# Substitutions in a minibinder against ribosomal-protein-alanine N-acetyltransferase

The target was ribosomal-protein-alanine N-acetyltransferase from Rhizobiaceae.

Target sequence: MTTIRYAHSEDVPALAEVGMRAWEQAVTGVADLNALRDNARTAFLQFLSANWVKVIVAEDGGRIAGWAAREKLDEEITDLWVDPALQRRGIGTALLAAIEDEMRRSNVETADLQTHARNAPALAFFRNRGYSVNWLSVAYSPKLDRDVESVGLRRQLIEDQPIGYGPGGF

Starting binder sequence: MIYRLKIHLPSPDKDGNPRIVTFRVIEDRDEDGETTPIFIPEPGQDIPDDVIDALLSSYRKGGYPNAEIEPQ

Computed backbone of the complex, before any changes:
């Protein structure tokens, strides 16, 4: 059973490790993971140490299974990480629903996020949950010596009142 | 800089009509003065994964063969 809660400061090391495991799976096949791993860990620890109060945590069986966050508490969901060992248990769905509910309670009308264009599982996950392509981008990365392809996804969280009682969110 | 990219896809839609997808392209400057294109689909279009792959691959390789660029 997946339980949703806010993070505590003591969670930071465990959240960072879940983030690292999920990040490593997400970038498999991109570039040399060893060259990027220490930078990614440092970034997770820096973010989580400064921002754990903004973090929503999923627990499964008494252990941290994933987490989500919005760095600026605005329209952009900046983090959604699920432990690869605990995938396909609805954890990502529960986290996404929880952060979207938080956004609705704050009158945030749209949810925005981005992922690598090559991350087909992430694209499918969000599209199945009402997200559509908002933008695409290509930027050359000197560190990776390759183009980095990104897709921005968007979902309407609060239905606008359409003229003439439009189609109702199809 | 903002321009319009109109792409004629090689395969027709399910009704046999020509498939055309249109993007507004914005090249915004980042903090280092570098510009990158951002492709924004114009409203009312379905942009499935295979169109995403085709657009991005074609752009890097010098453009989609049936693409039209309209400066603005």
């Amino acid at each position: 059973m997946t339980t949703i809660r806010y993070a505590h400061s003591e969670d930071v090391p465990a959240l960072a490790e879940v983030g690292m495991r999920a990040w490593e799976q997400a970038v498999t096949g991109v570039a040399d993971l060893n060259a990027l791993r220490d930078n990614a860990r440092t970034a997770f620890l820096q973010f989580l140490s400064a921002n754990w109060v903004k973090v929503i945590v999923a627990e499964d069986g008494g252990r941290i299974a994933g987490w989500a966050a919005r760095e600026k508490l605005d329209e952009e969901i900046t983090d959604l990480w699920v432990d690869p060992a605990l995938q396909r248990r609805g954890i990502g769905t529960a986290l996404l629903a929880a952060i979207e509910d938080e956004m609705r309670r704050s009158n945030v009308e749209t949810a925005d996020l981005q992922t690598h264009a090559r991350n087909a599982p992430a694209l499918a996950f969000f599209r199945n949950r009402g997200y559509s392509v908002n933008w695409l981008s290509v930027a050359y990365s000197p560190k990776l010596d390759r183009d980095v392809e990104s897709v921005g996804l968007r979902r309407q969280l609060i239905e606008d009142q359409p003229i003439g009682y439009g189609p109702g969110g199809f | 800089m903002i321009y319009r990219l109109k792409i004629h896809l090689p395969s027709p839609d399910k009704d046999g009509n020509p498939r055309i997808v249109t993007f507004r392209v914005i090249e915004d400057r980042d903090e280092d003065g570098e510009t990158t294109p951002i492709f924004i689909p114009e409203p009312g279009q379905d942009i499935p994964d295979d169109v995403i792959d085709a657009l991005l691959s074609s752009y890097r390789k010098g453009g989609y063969p049936n693409a039209e660029i309209e400066p603005q």

All structures and effects on binding described here were computed, and none was measured experimentally.

## The binder's sheet, a loop and the helix

The first candidate carried F23Y in the binder's second strand, where Phe23 rested against target Leu136. Predicted binding was reduced, and the variant could not be placed reliably on the target. Tyrosine adds only a hydroxyl, which may have been poorly accommodated in this nonpolar contact.

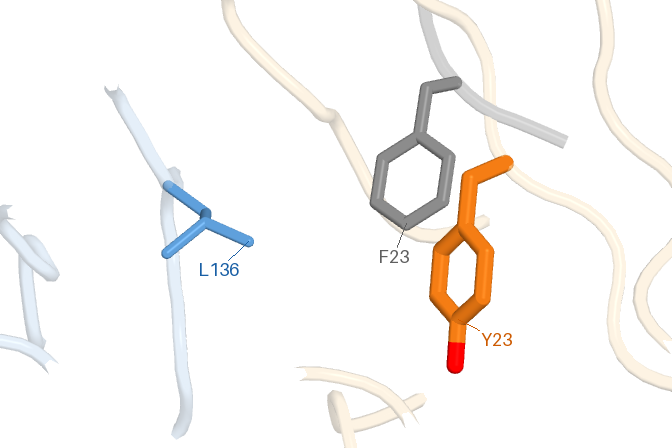
F23Y beside target Leu136, with the old side chain in gray, the new one in orange and the target in blue. Throughout, dashed lines are the polar contacts of just the one model drawn; the text counts only contacts that most of the models share.

P12F changed a binder loop proline that had no consistent contact with the target. The result was a predicted loss relative to the starting design, with no well-defined complex. The contacts did not explain this, although proline restricts the backbone and may have helped shape the loop.

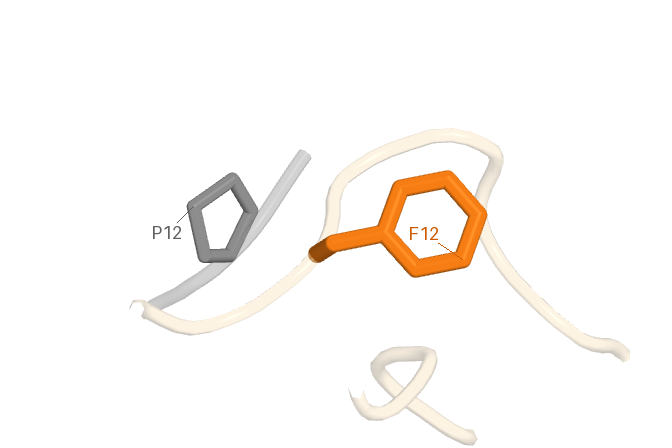
P12F laid onto the earlier design's pose, with no target residue near enough to draw.

In the binder's third strand, T36R replaced a threonine that lay against target Ala139. Predicted binding was reduced, and the binding mode became uncertain. A long, charged arginine may have fitted poorly where a short side chain had sat.

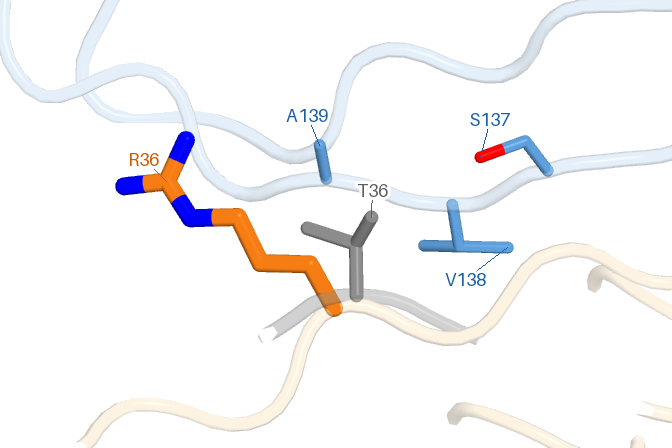
T36R laid onto the earlier design's pose, near target Ser137, Val138 and Ala139.

I52Y and L56E were combined in the binder's helix, where both original residues touched target Leu136 and Leu56 also met target Glu149. This candidate showed a predicted loss, so the starting sequence remained the best design so far. No dependable complex emerged. Glutamate may have been repelled by Glu149, or tyrosine may have crowded Leu136, but the two effects could not be separated.

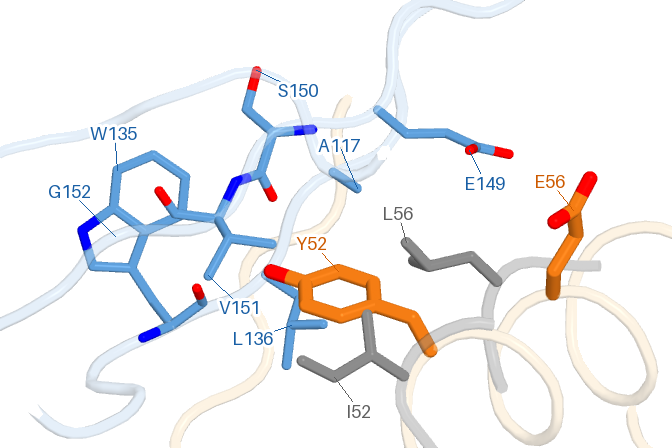
I52Y and L56E laid onto the earlier design's pose, with target residues including Ala117, Leu136, Glu149 and Val151.

## Along the target strand from Leu136 to Tyr140

E34H replaced a glutamate in the binder's third strand that had no regular partner on the target. Predicted binding improved, and the substitution was carried forward. His34 lay against target Tyr140, suggesting that its ring suited the aromatic surface better than a carboxylate did.

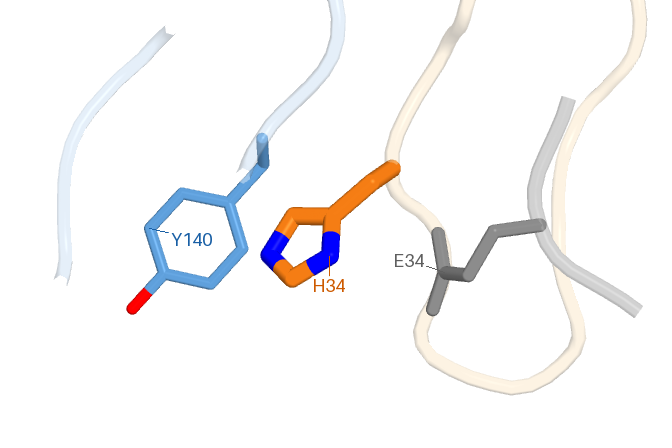
E34H beside target Tyr140, with the old binder laid onto the new pose.

The next candidate carried L56F in the helix. In the best design so far, binder Leu56 touched only target Glu149. A predicted gain followed, and Phe56 was kept. Its ring reached target Ala117, Leu136 and Val138 as well as Glu149, while binder Leu55 gained contact with Leu136. The larger hydrophobic side chain probably covered this patch more fully.

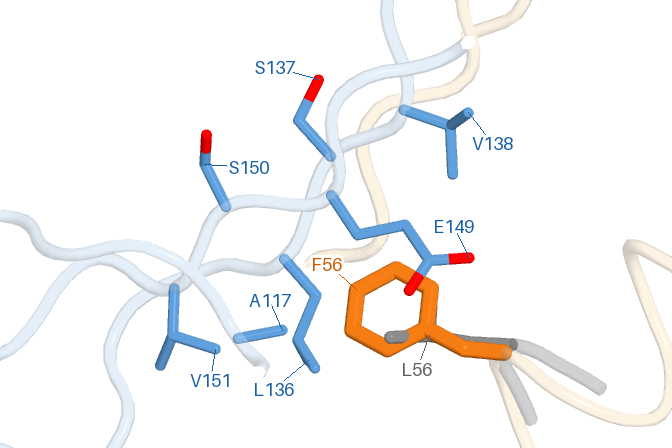
L56F among target residues including Ala117, Leu136, Val138 and Glu149.

P37V and F39W were made together in the binder's third strand. Pro37 touched target Val138 and used its backbone to hydrogen-bond with target Ser137 and Val138, while Phe39 met target Leu136 through packing and a hydrogen bond between backbones. Predicted binding was improved, and both substitutions were retained.

The backbone pairing with Leu136 and Val138 persisted, and Trp39 also reached Ser137 and Val138, although Val37 lacked proline's other contacts. Elsewhere, binder Asp46 gained a salt bridge to target Arg127, and binder Ile52 lost contact with target Val151. Valine's preference for strands or tryptophan's broader ring could have contributed, but neither was tested alone.

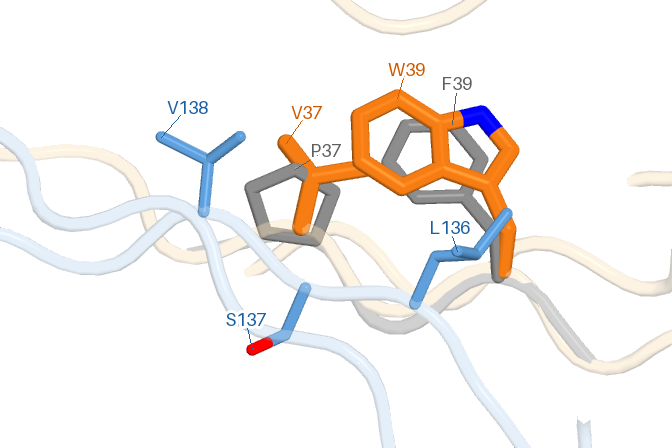
P37V and F39W alongside target Leu136, Ser137 and Val138.

T36N altered binder Thr36, which by then only grazed target Val138 and Ala139. Predicted binding was essentially unchanged, and threonine stayed. Asn36 touched Ala139 and hydrogen-bonded to the backbone of target Tyr140, while the backbone of binder Val37 gained a bond to target Ser137. Such bonds may have done little more than replace bonds to water.

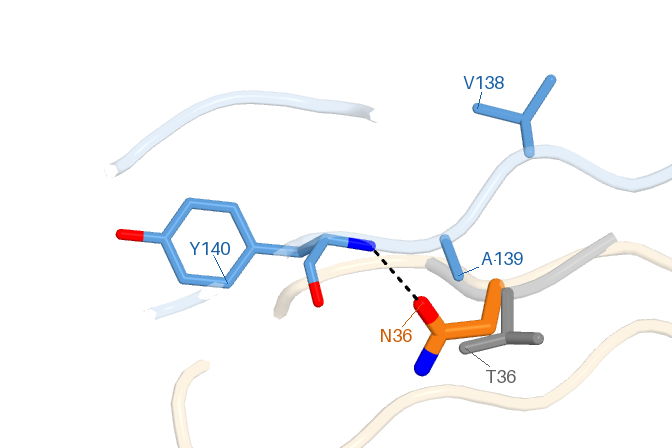
T36N near target Val138, Ala139 and Tyr140.

## Around target Arg127 and Val133

I47Y changed a binder loop residue that touched target Val133 and hydrogen-bonded through its backbone to target Arg127. The substitution brought a predicted loss and was dropped. Tyr47 preserved the hydrogen bond but not the Val133 contact, which suggested that an aliphatic side chain fitted this spot better than a long, polar-tipped ring.

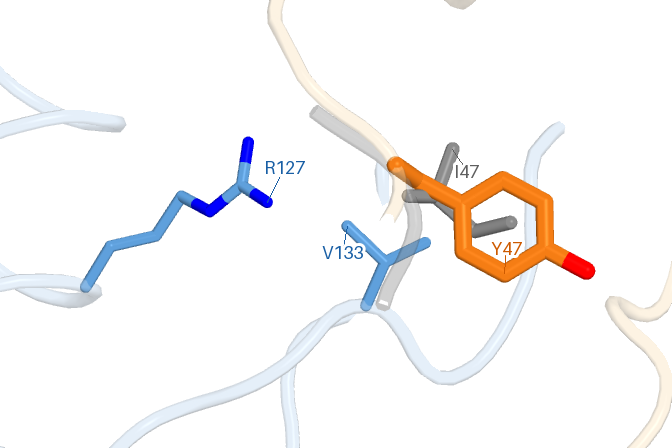
I47Y with target Arg127 and Val133.

In the binder's helix, D49L was paired with L55V. Asp49 had formed a salt bridge with target Arg127, and Leu55 had touched target Leu136. The pair improved predicted binding and became part of the best design so far. Leu49 settled against target Leu123 and Arg127, Val55 maintained the Leu136 contact, and binder Ile52 reached target Val133. Nonpolar packing against the target helix may have outweighed the salt bridge, though the share due to Val55 was unknown.

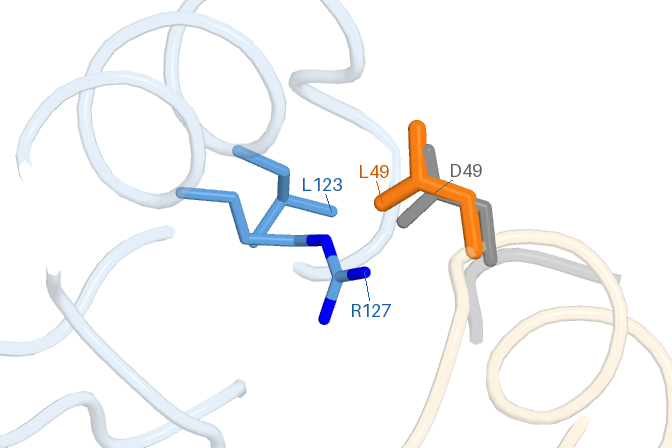
D49L beside target Leu123 and Arg127.

## The binder's sheet and helix around target Leu136

F23S and V37Y were combined in the binder's sheet. Phe23 lay against target Leu136, and the Val37 backbone bonded to target Ser137 and Val138. Predicted binding was reduced, and neither substitution was kept. Ser23 made no lasting contact, while Tyr37 touched Val138 and kept that backbone bond but lost the one to Ser137. Binder Trp39 also lost contact with Ser137 and Val138, and binder Phe56 with Ser137. Removing the Phe23 ring may have loosened the hydrophobic cluster, or Tyr37 may have displaced its neighbors.

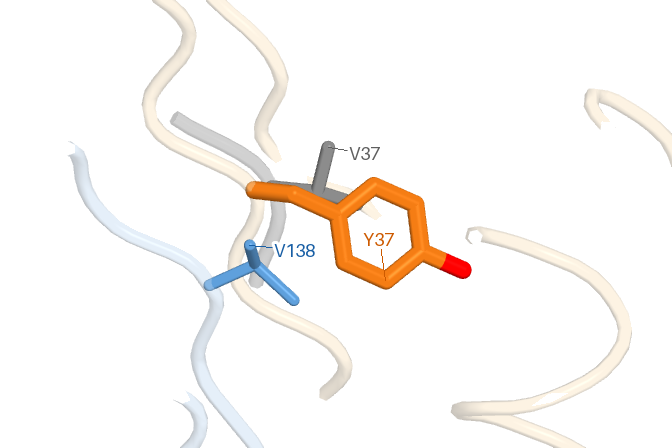
V37Y next to target Val138.

A54H replaced an alanine in the binder's helix that did not consistently touch the target. This candidate gave a predicted gain and was carried forward. His54 likewise had no stable target partner, and binder Pro41 lost its contact with target Asn134, so the contacts left the gain unexplained.

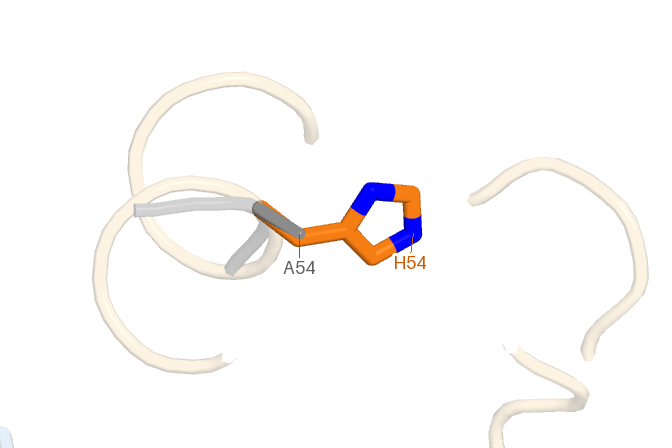
A54H, with no target residue close enough to be shown.

L49I and R60N changed opposite ends of the binder's helix, where Leu49 touched target Leu123 and Arg60 formed a salt bridge with target Glu149. Predicted binding stayed about the same, and the pair was not adopted. Ile49 still met Leu123, and Asn60 hydrogen-bonded to Glu149. Each replacement plausibly filled its predecessor's role, although opposing effects could have canceled.

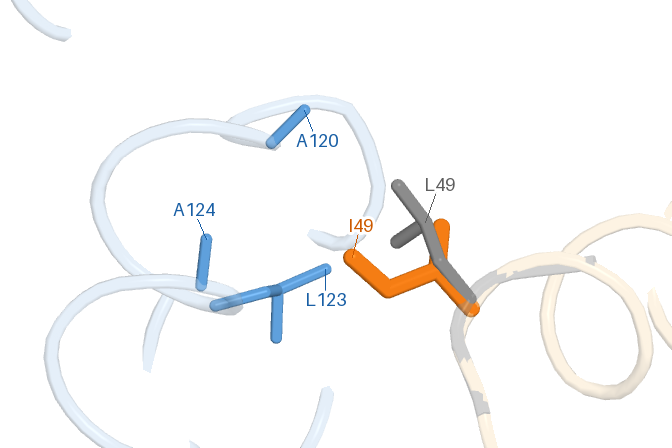
L49I near target Ala120, Leu123 and Ala124.

Another candidate combined F23V with F56R. Both binder phenylalanines touched target Leu136, and Phe56 also contacted target Ala117, Ser137, Val138 and Glu149. The predicted loss was large, and both phenylalanines were retained.

Val23 no longer engaged the target steadily. Arg56 kept only Glu149 of those partners, forming a salt bridge with it, and lay near the like charge of target Arg118. Binder Val37 lost its bond to Ser137, and added contacts at binder Thr36 and Leu49 did not compensate. Stripping two rings from around Leu136 was the likely cause, perhaps compounded by charge repulsion.

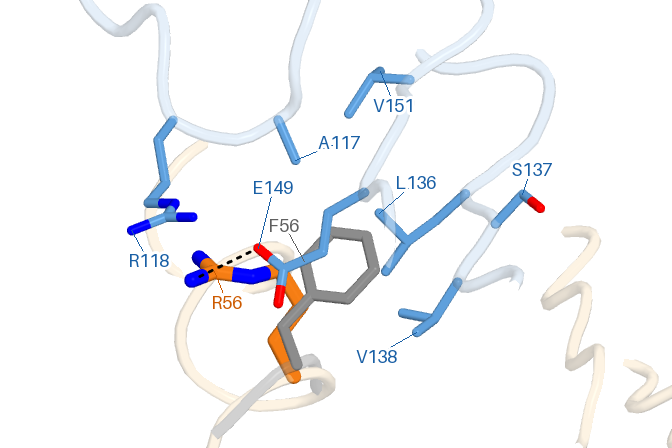
F56R among target residues including Ala117, Arg118, Leu136, Val138 and Glu149.

## The binder's third strand and adjoining loop

W39Y replaced binder Trp39, which contacted target Leu136, Ser137 and Val138 and shared a backbone hydrogen bond with Leu136. There was no appreciable change in predicted binding, and tryptophan remained. Tyr39 preserved only the interactions with Leu136, and binder Val37 lost its bond to Ser137. Tryptophan's extra reach therefore seemed dispensable, which cautioned against crediting it with the earlier gain from P37V and F39W.

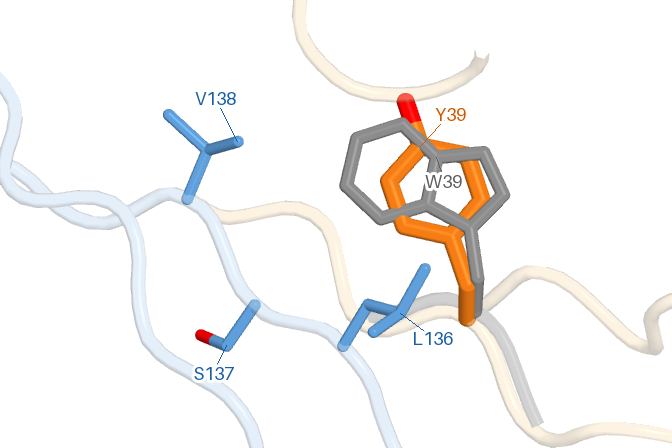
W39Y alongside target Leu136, Ser137 and Val138.

I40N was combined with I47L. Binder Ile40 only brushed target Asn134, whereas binder Ile47 touched target Val133 and bonded through its backbone to target Arg127. The pair left predicted binding effectively unchanged and was not carried forward. Asn40 made marginal contact with target Asn134 and Trp135, and Leu47 kept the Val133 contact without the Arg127 bond. Binder Arg60 gained packing against target Glu149, while binder Ile52 lost contact with target Val151. Taken with I47Y, this suggested that aliphatic contact mattered more at position 47 than the hydrogen bond.

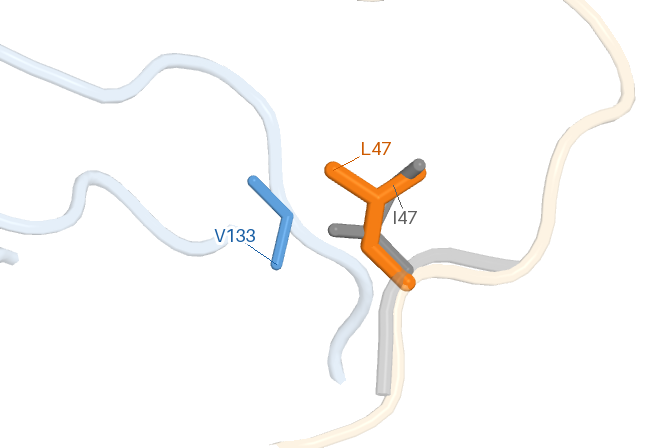
I47L beside target Val133.

## The assembled interface

The best design overall carried E34H, P37V, F39W, D49L, A54H, L55V and L56F. Its predicted binding was greatly improved over the start, and its interface was modeled with confidence.

Final binder sequence: MIYRLKIHLPSPDKDGNPRIVTFRVIEDRDEDGHTTVIWIPEPGQDIPLDVIDHVFSSYRKGGYPNAEIEPQ

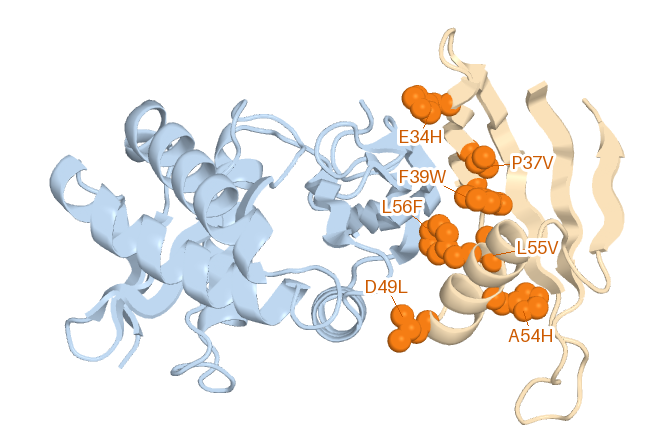
The whole final complex, with the target in pale blue, the binder in pale orange and side chains that differ from the start as orange spheres.

The predictions favored a binder that paired its backbone with target Leu136 and Val138, through positions 39 and 37, and surrounded Leu136 with hydrophobic side chains. These were binder Phe23, Ile52, Val55 and Phe56, together with an aromatic residue at 39, where tryptophan and tyrosine scored alike. Phenylalanine was preferred to leucine at 56, probably because it spanned more of the patch.

Around this core, the predictions favored binder His34 against target Tyr140, an aliphatic residue at 47 against target Val133, and leucine or isoleucine at 49 against target Leu123, though position 49 was changed only in pairs. Binder Asp46 and Arg60 supplied salt bridges to target Arg127 and Glu149, the latter apparently replaceable by a hydrogen bond. Binder His54 was favored without an evident contact.

The predictions argued against tyrosine at binder position 23 or 47, arginine at 36 and phenylalanine in place of Pro12. Paired substitutions also pointed away from small residues at 23, charged residues at 56 and, less certainly, tyrosine at 37 or 52. Overall, they favored close nonpolar coverage of the target strand over additional hydrogen bonds or salt bridges.